The target is a rhodanese-related sulfurtransferase, and the chain shown may be only one domain of it. Its sequence, target: MAESEHVLDWLQSWYRSQCDGDWEHEWGVAIETLDNPGWTVRVDLEETDLADREYPRQEVIRGEHDWVMAWTSEKTFHVACGPGNLSEALRLFRAWATTSAVTGESVTP

The binder is a nanobody, a single antibody domain that reaches its target mainly through three loops, CDR1, CDR2 and CDR3. Starting design: DVQLQASGGGSVQAGGSLRLSCVASQNLSYVIYEGWYRQVPGSQRERVALIQSVFIGYAGSVEGRFTISRDNAKNSIYLQMNNLKPEDSAVYYCRAYVEGPYWGQGTQVTVSS

The two are predicted to dock like this:
């Protein structure tokens, strides 16, 4: 299987890693449908190691029902997508959450 | 919280034109989509126009006659309605979807035959 871990299993593991008896009472993940149609995903980043990491708004529009938009705002990761793009949207979060922040800023010491 | 203020409705004769405006209370740079909807009493609300990033779409009944546009500097969207027909009579609502849907209060359009 490409990406041997399904993105939902990865998201579940990420969520579990945030749970410390306190965080999950204030924060979490929401997945909801859009009526145009599509999906939204909101991931709270407050008190996580991602809280201050930015994702400038990016959009990939391939057609009326085939699109993804993602950004961070107020310590929250947002992604919205067309009705068939939920897995793609979640993979964007996974890729961003697991990417080293030093890649473009790591100069050879 | 986003608030939307719709205006520009009124009464016109068939074949006439109107331009609706919808002003948002704040910048909508993170909006997922915006649109115009209409409703006649006893019917479901119908989407007539949509802006989703670079995609613009229209209901078939208004295509070629209505034009949706956006002015980001004024936090506004517009609906130019040309060649109006009596069946276009309705209350028109603007909508912006951000973290959730926000609706304008509606503006009445009445087209006389």
């Amino acid at each position: 299987m490409a990406e041997s871990e399904h993105v939902l299993d990865w998201l579940q593991s990420w969520y579990r890693s945030q749970c410390d008896g306190d965080w999950e009472h204030e924060w979490g993940v929401a997945i909801e449908t859009l009526d145009n149609p599509g999906w939204t995903v909101r991931v709270d980043l407050e008190e996580t190691d991602l809280a201050d990491r930015e994702y400038p708004r990016q959009e990939v529009i391939r057609g009326e029902h085939d699109w993804v938009m993602a950004w961070t705002s107020e310590k929250t990761f947002h992604v919205a997508c067309g009705p068939g793009n939920l897995s793609e949207a979640l993979r964007l979060f996974r890729a961003w959450a697991t990417t080293s922040a030093v890649t473009g800023e790591s100069v050879t010491p | 919280d986003v608030q939307l203020q719709a205006s520009g409705g009124g009464s016109v004769q068939a074949g006439g034109s109107l331009r609706l405006s919808c002003v948002a209370s704040q910048n909508l740079s993170y909006v997922i989509y915006e649109g115009w909807y209409r409703q006649v009493p006893g019917s479901q609300r119908e989407r007539v126009a949509l802006i989703q990033s670079v995609f613009i779409g229209y209901a078939g009944s208004v295509e070629g006659r209505f034009t949706i546009s956006r002015d980001n500097a004024k936090n506004s969207i517009y609906l130019q309605m040309n060649n109006l027909k009596p069946e276009d009579s309705a209350v028109y609502y603007c909508r912006a979807y951000v973290e959730g849907p926000y609706w304008g209060q509606g503006t009445q359009v009445t087209v006389s035959s």

Residues are numbered sequentially along each chain, not by an antibody scheme. Every structure and every binding outcome described here came from a structure prediction model; nothing was measured.

In its modelled pose, the starting nanobody covered a greasy patch on the target bordered by polar and charged residues. From CDR1, binder I32 lay against target W67, W71 and A80, while Y30 packed on W71 and Y33 met D35 and N36. The backbones of S29, Y30 and V31 hydrogen-bonded to target R57. From CDR2, Q52 reached N36, E64 and W67, S53 and V54 met I61, and F55 packed on E64. From CDR3, R95 formed a salt bridge with D35 and Y97 rested on L34. This was the first incumbent, the design each replacement had to beat.

## Step 1: Y33F

Y33F, in CDR1, removed only a hydroxyl group, and computed binding stayed about level, so the incumbent was kept. Y33 had hydrogen-bonded to target D35 and packed on N36. F33 lost the hydrogen bond but still packed on N36 and also touched L34. The aromatic ring, common to both side chains, probably matters more here than the hydroxyl.

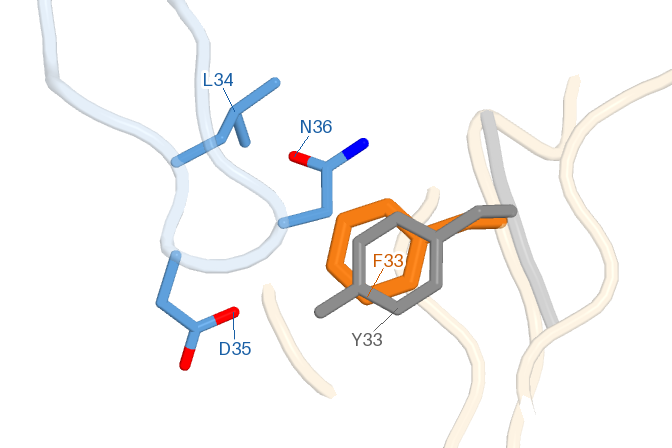
Close-up of Y33F, with the old side chain in gray, the new one in orange and target residues L34, D35 and N36 in blue. These views use one predicted model apiece and draw its polar contacts as dashes; the text counts only contacts that most of the models share.

## Step 2: I32R

I32R put a long, positively charged side chain in the middle of CDR1. It was a far poorer predicted binder, and the incumbent stayed. I32 had been packed against target W67, W71 and A80, a thoroughly nonpolar setting. With R32, the model could not place the nanobody with any confidence, so there are no new contacts to read. A likely reason is that a charge is costly to bury among such greasy neighbors.

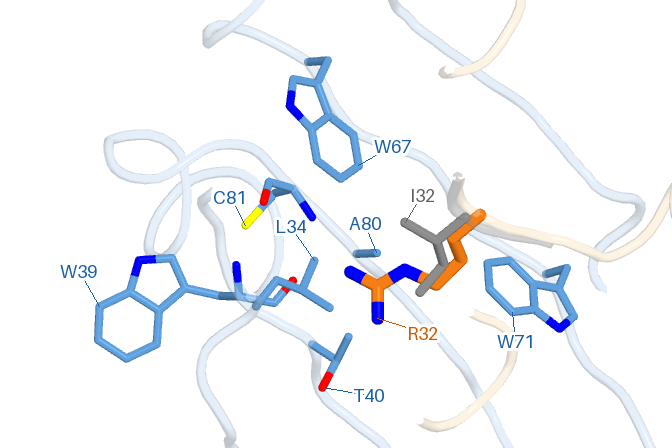
Close-up of I32R, laid onto the earlier design's pose, with target residues including W67, W71 and A80.

## Step 3: Y33Q

Y33Q returned to CDR1 position 33 with a polar, non-aromatic side chain. Predicted binding was weaker, and the incumbent stood. Q33 still packed on target N36 but lost the hydrogen bond to D35. Elsewhere, binder R47 gained a hydrogen bond to the backbone of D35 and L50 a contact with N36, while V54 let go of I61. Since Y33F had lost the same D35 bond without harm, the missing ring is the likelier culprit.

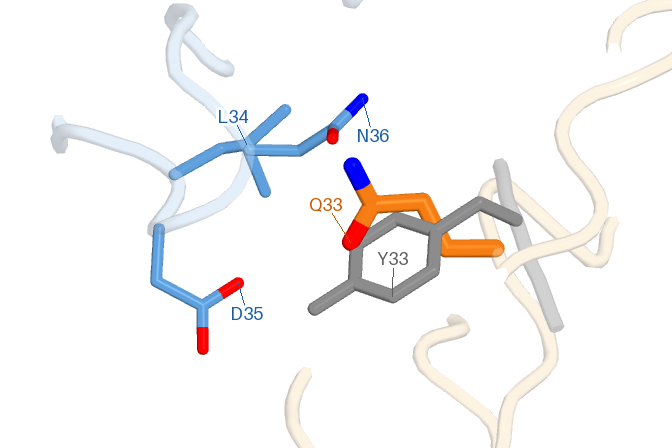
Close-up of Y33Q, with target residues L34, D35 and N36.

## Step 4: Q52L

Q52L exchanged a polar CDR2 side chain for a greasy one of similar size. The result was a better predicted binder, and it became the new incumbent. Q52 had hydrogen-bonded to target N36 and to the backbone of E64 while packing on W67. L52 gave up both bonds but packed on W67 and M69. Binder R47 picked up a hydrogen bond to N36, while S29 lost its backbone bond to R57. Leucine's nonpolar surface probably suits W67 and M69 better than an amide does.

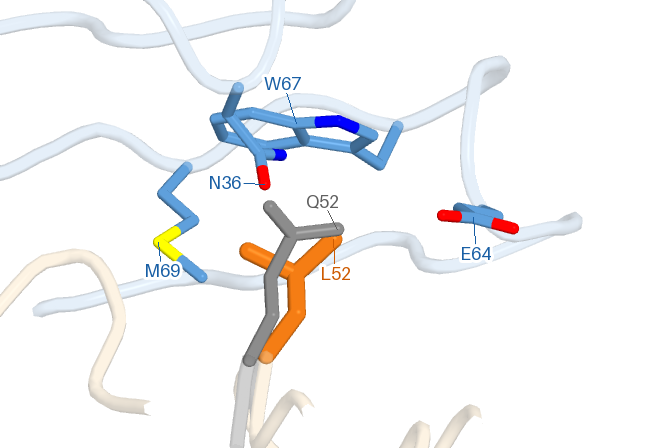
Close-up of Q52L, with target residues N36, E64, W67 and M69.

## Step 5: I32V + Y33F + G57F

I32V + Y33F + G57F changed two neighbors in CDR1 and one residue in CDR2. Together they were inferior by the score, so the Q52L design remained the incumbent. V32 kept target W67, W71 and A80 but lost M69. F33 held N36 without the bond to D35. F57 packed on G63 and E64, where G57 had made no steady contact, and V54 lost I61. The trimmed side chain at 32 may have cost some packing, but the three replacements were not separated, so none can be blamed.

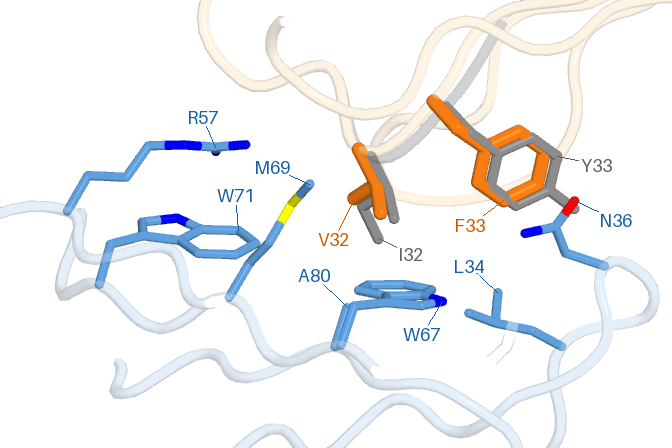
Close-up of I32V and Y33F, with target residues including N36, W67, M69, W71 and A80.

## Step 6: Y33F + F55K + G57F

Y33F + F55K + G57F kept I32 and added a lysine in CDR2. This time computed binding went up, and all three replacements were carried forward. F33 packed on target N36. F55 had packed on E64; K55 lay against I61 instead. F57 covered I61, G63 and E64, filling space that glycine had left empty. L52 also gained I61 as V54 lost it. The broad new contact from F57 may have helped, though the trio was scored as a unit and the credit cannot be divided.

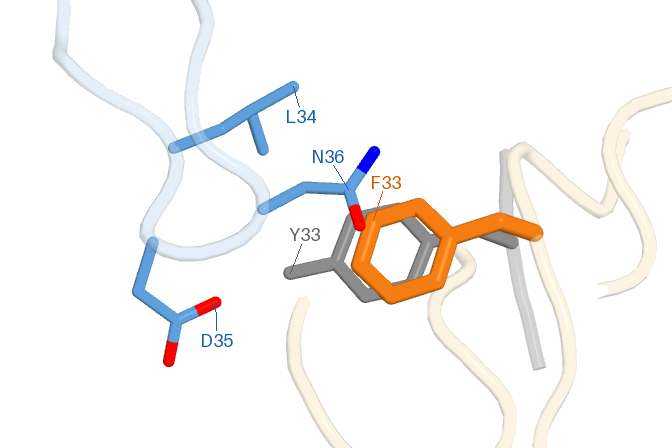
Close-up of Y33F, with target residues L34, D35 and N36.

## Step 7: R95D

R95D reversed the charge of a CDR3 side chain. Predicted binding was weaker, and the incumbent held its place. R95 had formed a salt bridge with target D35; D95 made no steady contact at all. F33 gained L34 and L52 gained E64, but L52 and S53 both lost I61. The simplest inference is that an attraction between opposite charges was lost, with two acids left in the same neighborhood.

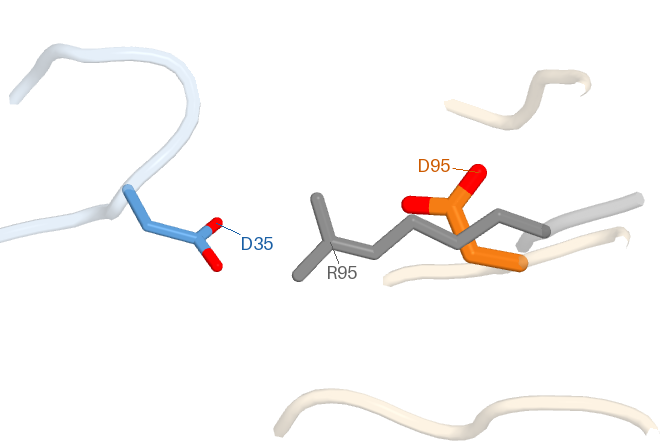
Close-up of R95D, with target residue D35.

## Step 8: F33L

F33L kept CDR1 position 33 greasy but took away its ring. By the score the variant was far inferior, and the incumbent was unchanged. F33 had packed on target N36; with L33, the model settled on no trustworthy arrangement. Set beside the tolerated exchange of tyrosine for phenylalanine, this suggests that the position wants an aromatic ring, and that greasiness alone is not enough.

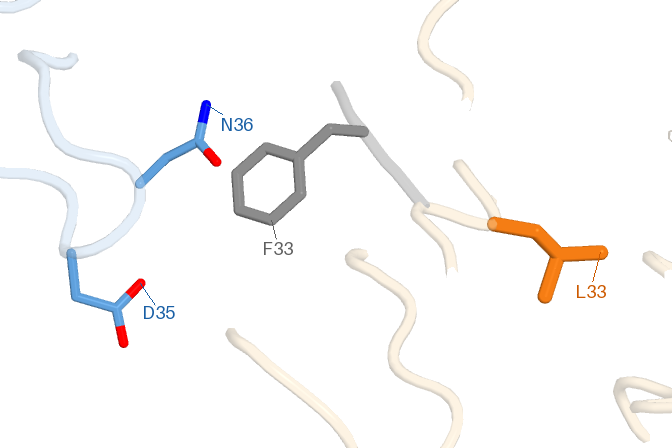
Close-up of F33L, laid onto the earlier design's pose, with target residues D35 and N36.

## Step 9: Y30N

Y30N replaced a large aromatic side chain near the start of CDR1 with a small polar one. It was a better predicted binder and became the incumbent. Y30 had packed on target W71 and S73. N30 gave up S73 but stayed against W71 and added a hydrogen bond to it. That bond may make up for the lost bulk: a tryptophan, though mostly greasy, still offers polar groups to a partner.

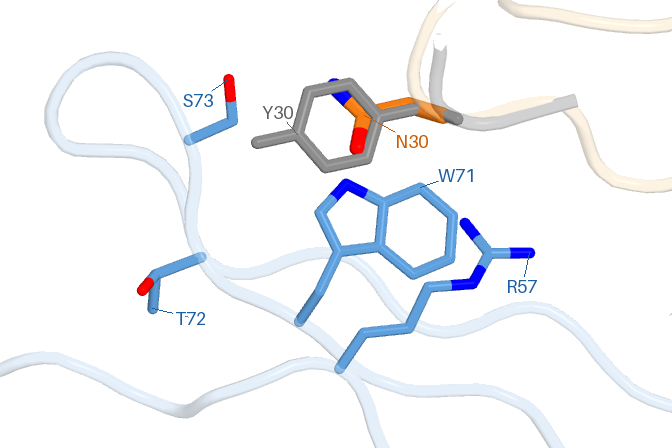
Close-up of Y30N, with target residues R57, W71, T72 and S73.

## Step 10: F57K

F57K put a flexible, positively charged chain in CDR2 where the ring had been. Computed binding went down sharply, and F57 stayed. F57 had packed on target I61, G63 and E64; K57 touched only E64. A lysine beside a glutamate looks favorable on paper, yet here the opposite charge evidently did not make up for the aromatic surface that was lost.

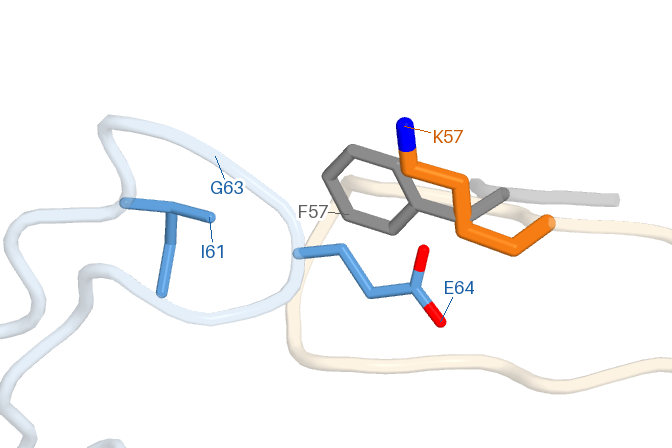
Close-up of F57K, with target residues I61, G63 and E64.

## Step 11: V98T

V98T made a CDR3 side chain more polar with almost no change in size. Predicted binding was essentially unchanged, so the incumbent was retained. Neither V98 nor T98 made steady contact with the target. A small exchange at a position that does not touch the target would be expected to matter little.

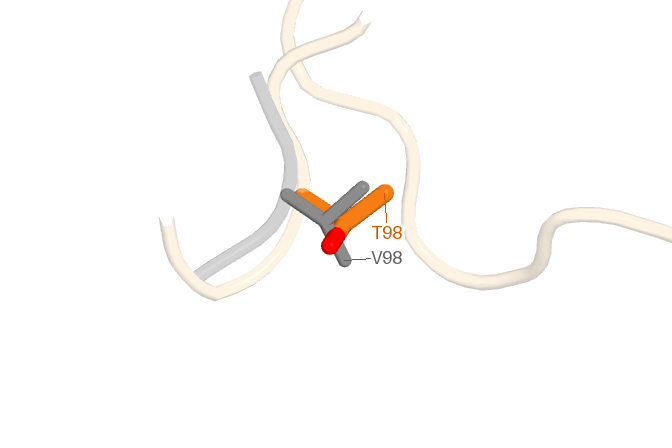
Close-up of V98T, with no target residue near enough to be drawn.

## Step 12: P101D

P101D brought a negative charge into the later part of CDR3. The two designs were nearly indistinguishable by the score, and the incumbent stayed. P101 had made no steady contact with the target. D101 sat fairly near target D35, a residue of the same charge, which could have been unfavorable. Any repulsion was apparently too weak to show in the prediction.

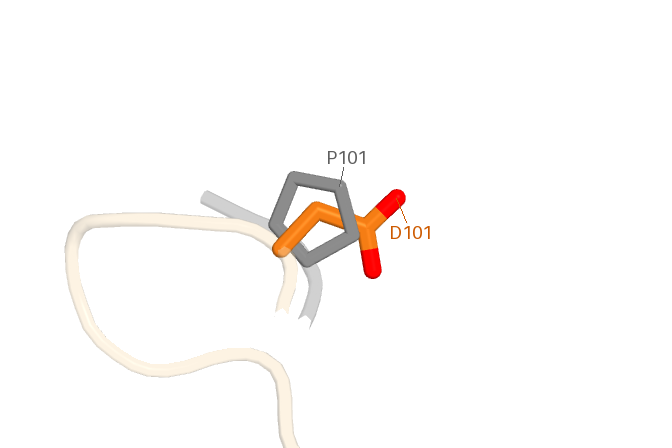
Close-up of P101D, with no target residue near enough to be drawn.

## Step 13: I32V + V54D + G100R

I32V + V54D + G100R touched all three loops at once. Predicted binding barely moved, and the incumbent was kept. V32 held target W67, W71 and A80 and also reached M69. Positions 54 and 100 made no steady contact before or after, although S53 gained packing on E59. Valine, still greasy, seems able to fill much of isoleucine's role, but small opposing effects could be hidden within the group.

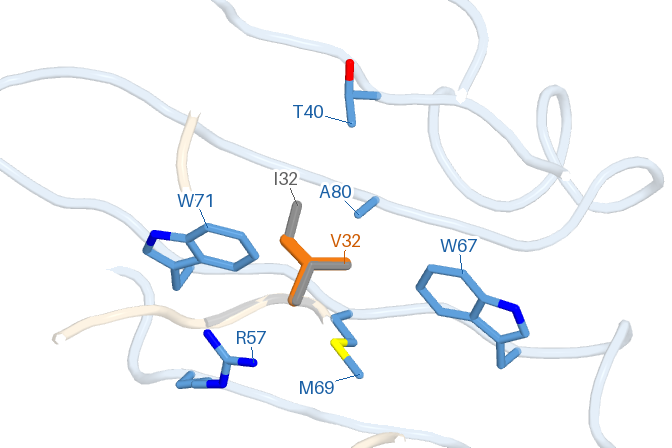
Close-up of I32V, with target residues including W67, M69, W71 and A80.

## Step 14: F57Y

F57Y added a hydroxyl to the CDR2 ring. Computed binding held steady, and the incumbent remained. Y57 still packed on target G63 and E64 but no longer on I61. Losing I61 therefore does not by itself explain the steep fall seen with lysine. What phenylalanine and tyrosine share is the aromatic ring, which is probably the feature that counts.

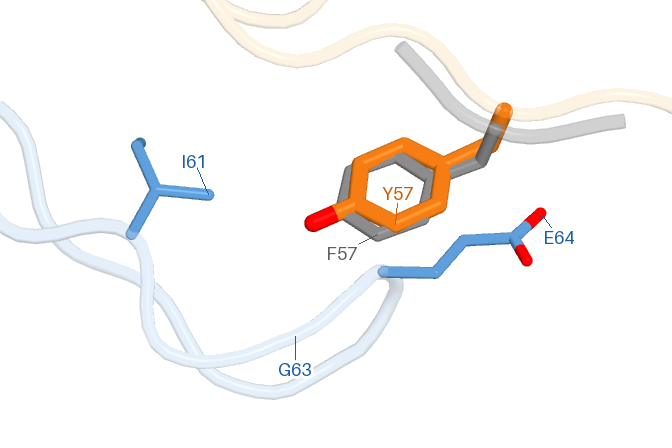
Close-up of F57Y, with target residues I61, G63 and E64.

## Step 15: I32E

I32E tried a negative charge at the center of CDR1. It was a far poorer predicted binder, and I32 was retained. The isoleucine's packing on target W67, W71 and A80 had no counterpart, because the model gave no reliable pose for E32. Arginine had failed here in the same way, so the problem is probably charge itself in a greasy site, whatever its sign.

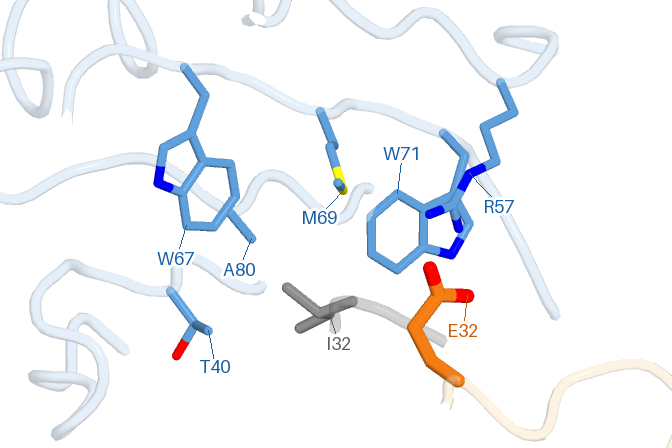
Close-up of I32E, laid onto the earlier design's pose, with target residues including W67, M69, W71 and A80.

## Step 16: V31W

V31W placed a very large side chain in CDR1. Predicted binding was much weaker, and the incumbent stood. Yet the backbone of residue 31 kept its hydrogen bond to target R57, and F33 even gained packing on L34. The contacts do not explain the drop. Tryptophan's bulk is a reasonable suspect, but no more than that.

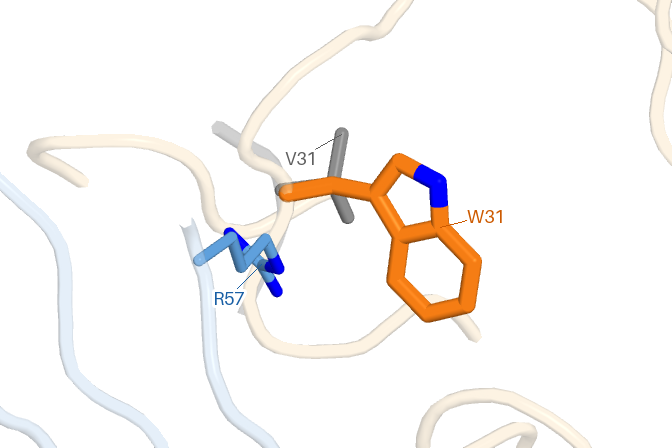
Close-up of V31W, with target residue R57.

## Step 17: I32V + S53G + P101D

I32V + S53G + P101D combined two replacements already seen with the loss of a CDR2 side chain. The outcome was roughly a tie, so the incumbent stayed. V32 again packed on target W67, M69, W71 and A80. S53 had hydrogen-bonded to E59 and packed on I61; G53 made only light contact there. D101 lay near D35, while Y97 gained T40 and E99 gained H78. Those gains may have offset the loss at 53, though the group cannot show it.

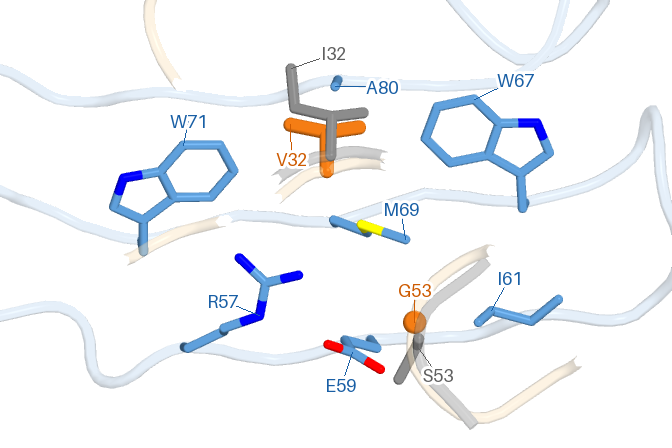
Close-up of I32V and S53G, with target residues including E59, I61, W67, M69, W71 and A80.

## The final design

The overall best was the Y30N design from step 9, which also carries Y33F, Q52L, F55K and G57F. It is a far better predicted binder than the starting design, though its modelled interface is only moderately confident. Final design: DVQLQASGGGSVQAGGSLRLSCVASQNLSNVIFEGWYRQVPGSQRERVALILSVKIFYAGSVEGRFTISRDNAKNSIYLQMNNLKPEDSAVYYCRAYVEGPYWGQGTQVTVSS

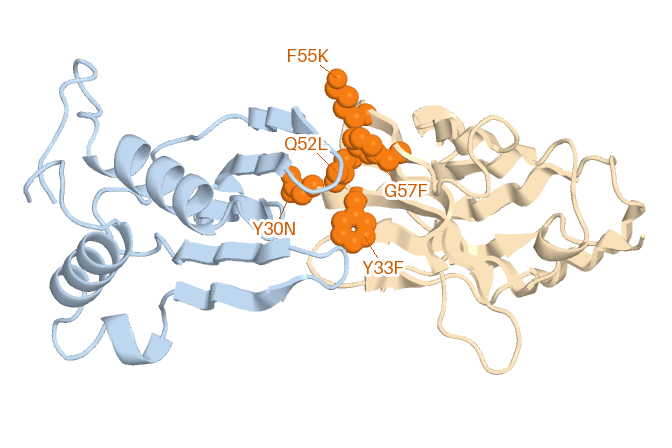
The whole final complex, with the target in pale blue, the binder in pale orange and the side chains that differ from the start as orange spheres.

## What this target wants from a binder

The predictions favor a greasy, uncharged center. Binder position 32 should carry isoleucine, against target W67, W71 and A80. Valine may serve, but it was tried only in groups, two level and one poorer. Either charge there was very damaging. Position 52, beside W67 and M69, favors leucine over glutamine.

Two positions call for aromatic rings. At 33, next to N36, phenylalanine and tyrosine were about equal, while glutamine was poorer and leucine much poorer. At 57, near G63 and E64, phenylalanine and tyrosine again matched, and lysine was much poorer. Whether either ring beats the original glycine at 57 was never tested alone.

Polar chemistry belongs at the edges. Asparagine at 30 is favored over tyrosine beside W71, and arginine at 95 over aspartate opposite D35. In the final model, R47 also pairs with E64 and hydrogen-bonds to N36. Lysine at 55 arrived within a successful group, so its own value is unknown, as is the importance of the serine at 53.

Position 31 is best left as valine, since tryptophan was much poorer for reasons the contacts do not reveal. Positions 98 and 101 tolerated the changes tried, which makes them less promising places to seek large gains. Above all, the predictions advise against putting charge into the tryptophan-lined center or giving up the rings at 33 and 57.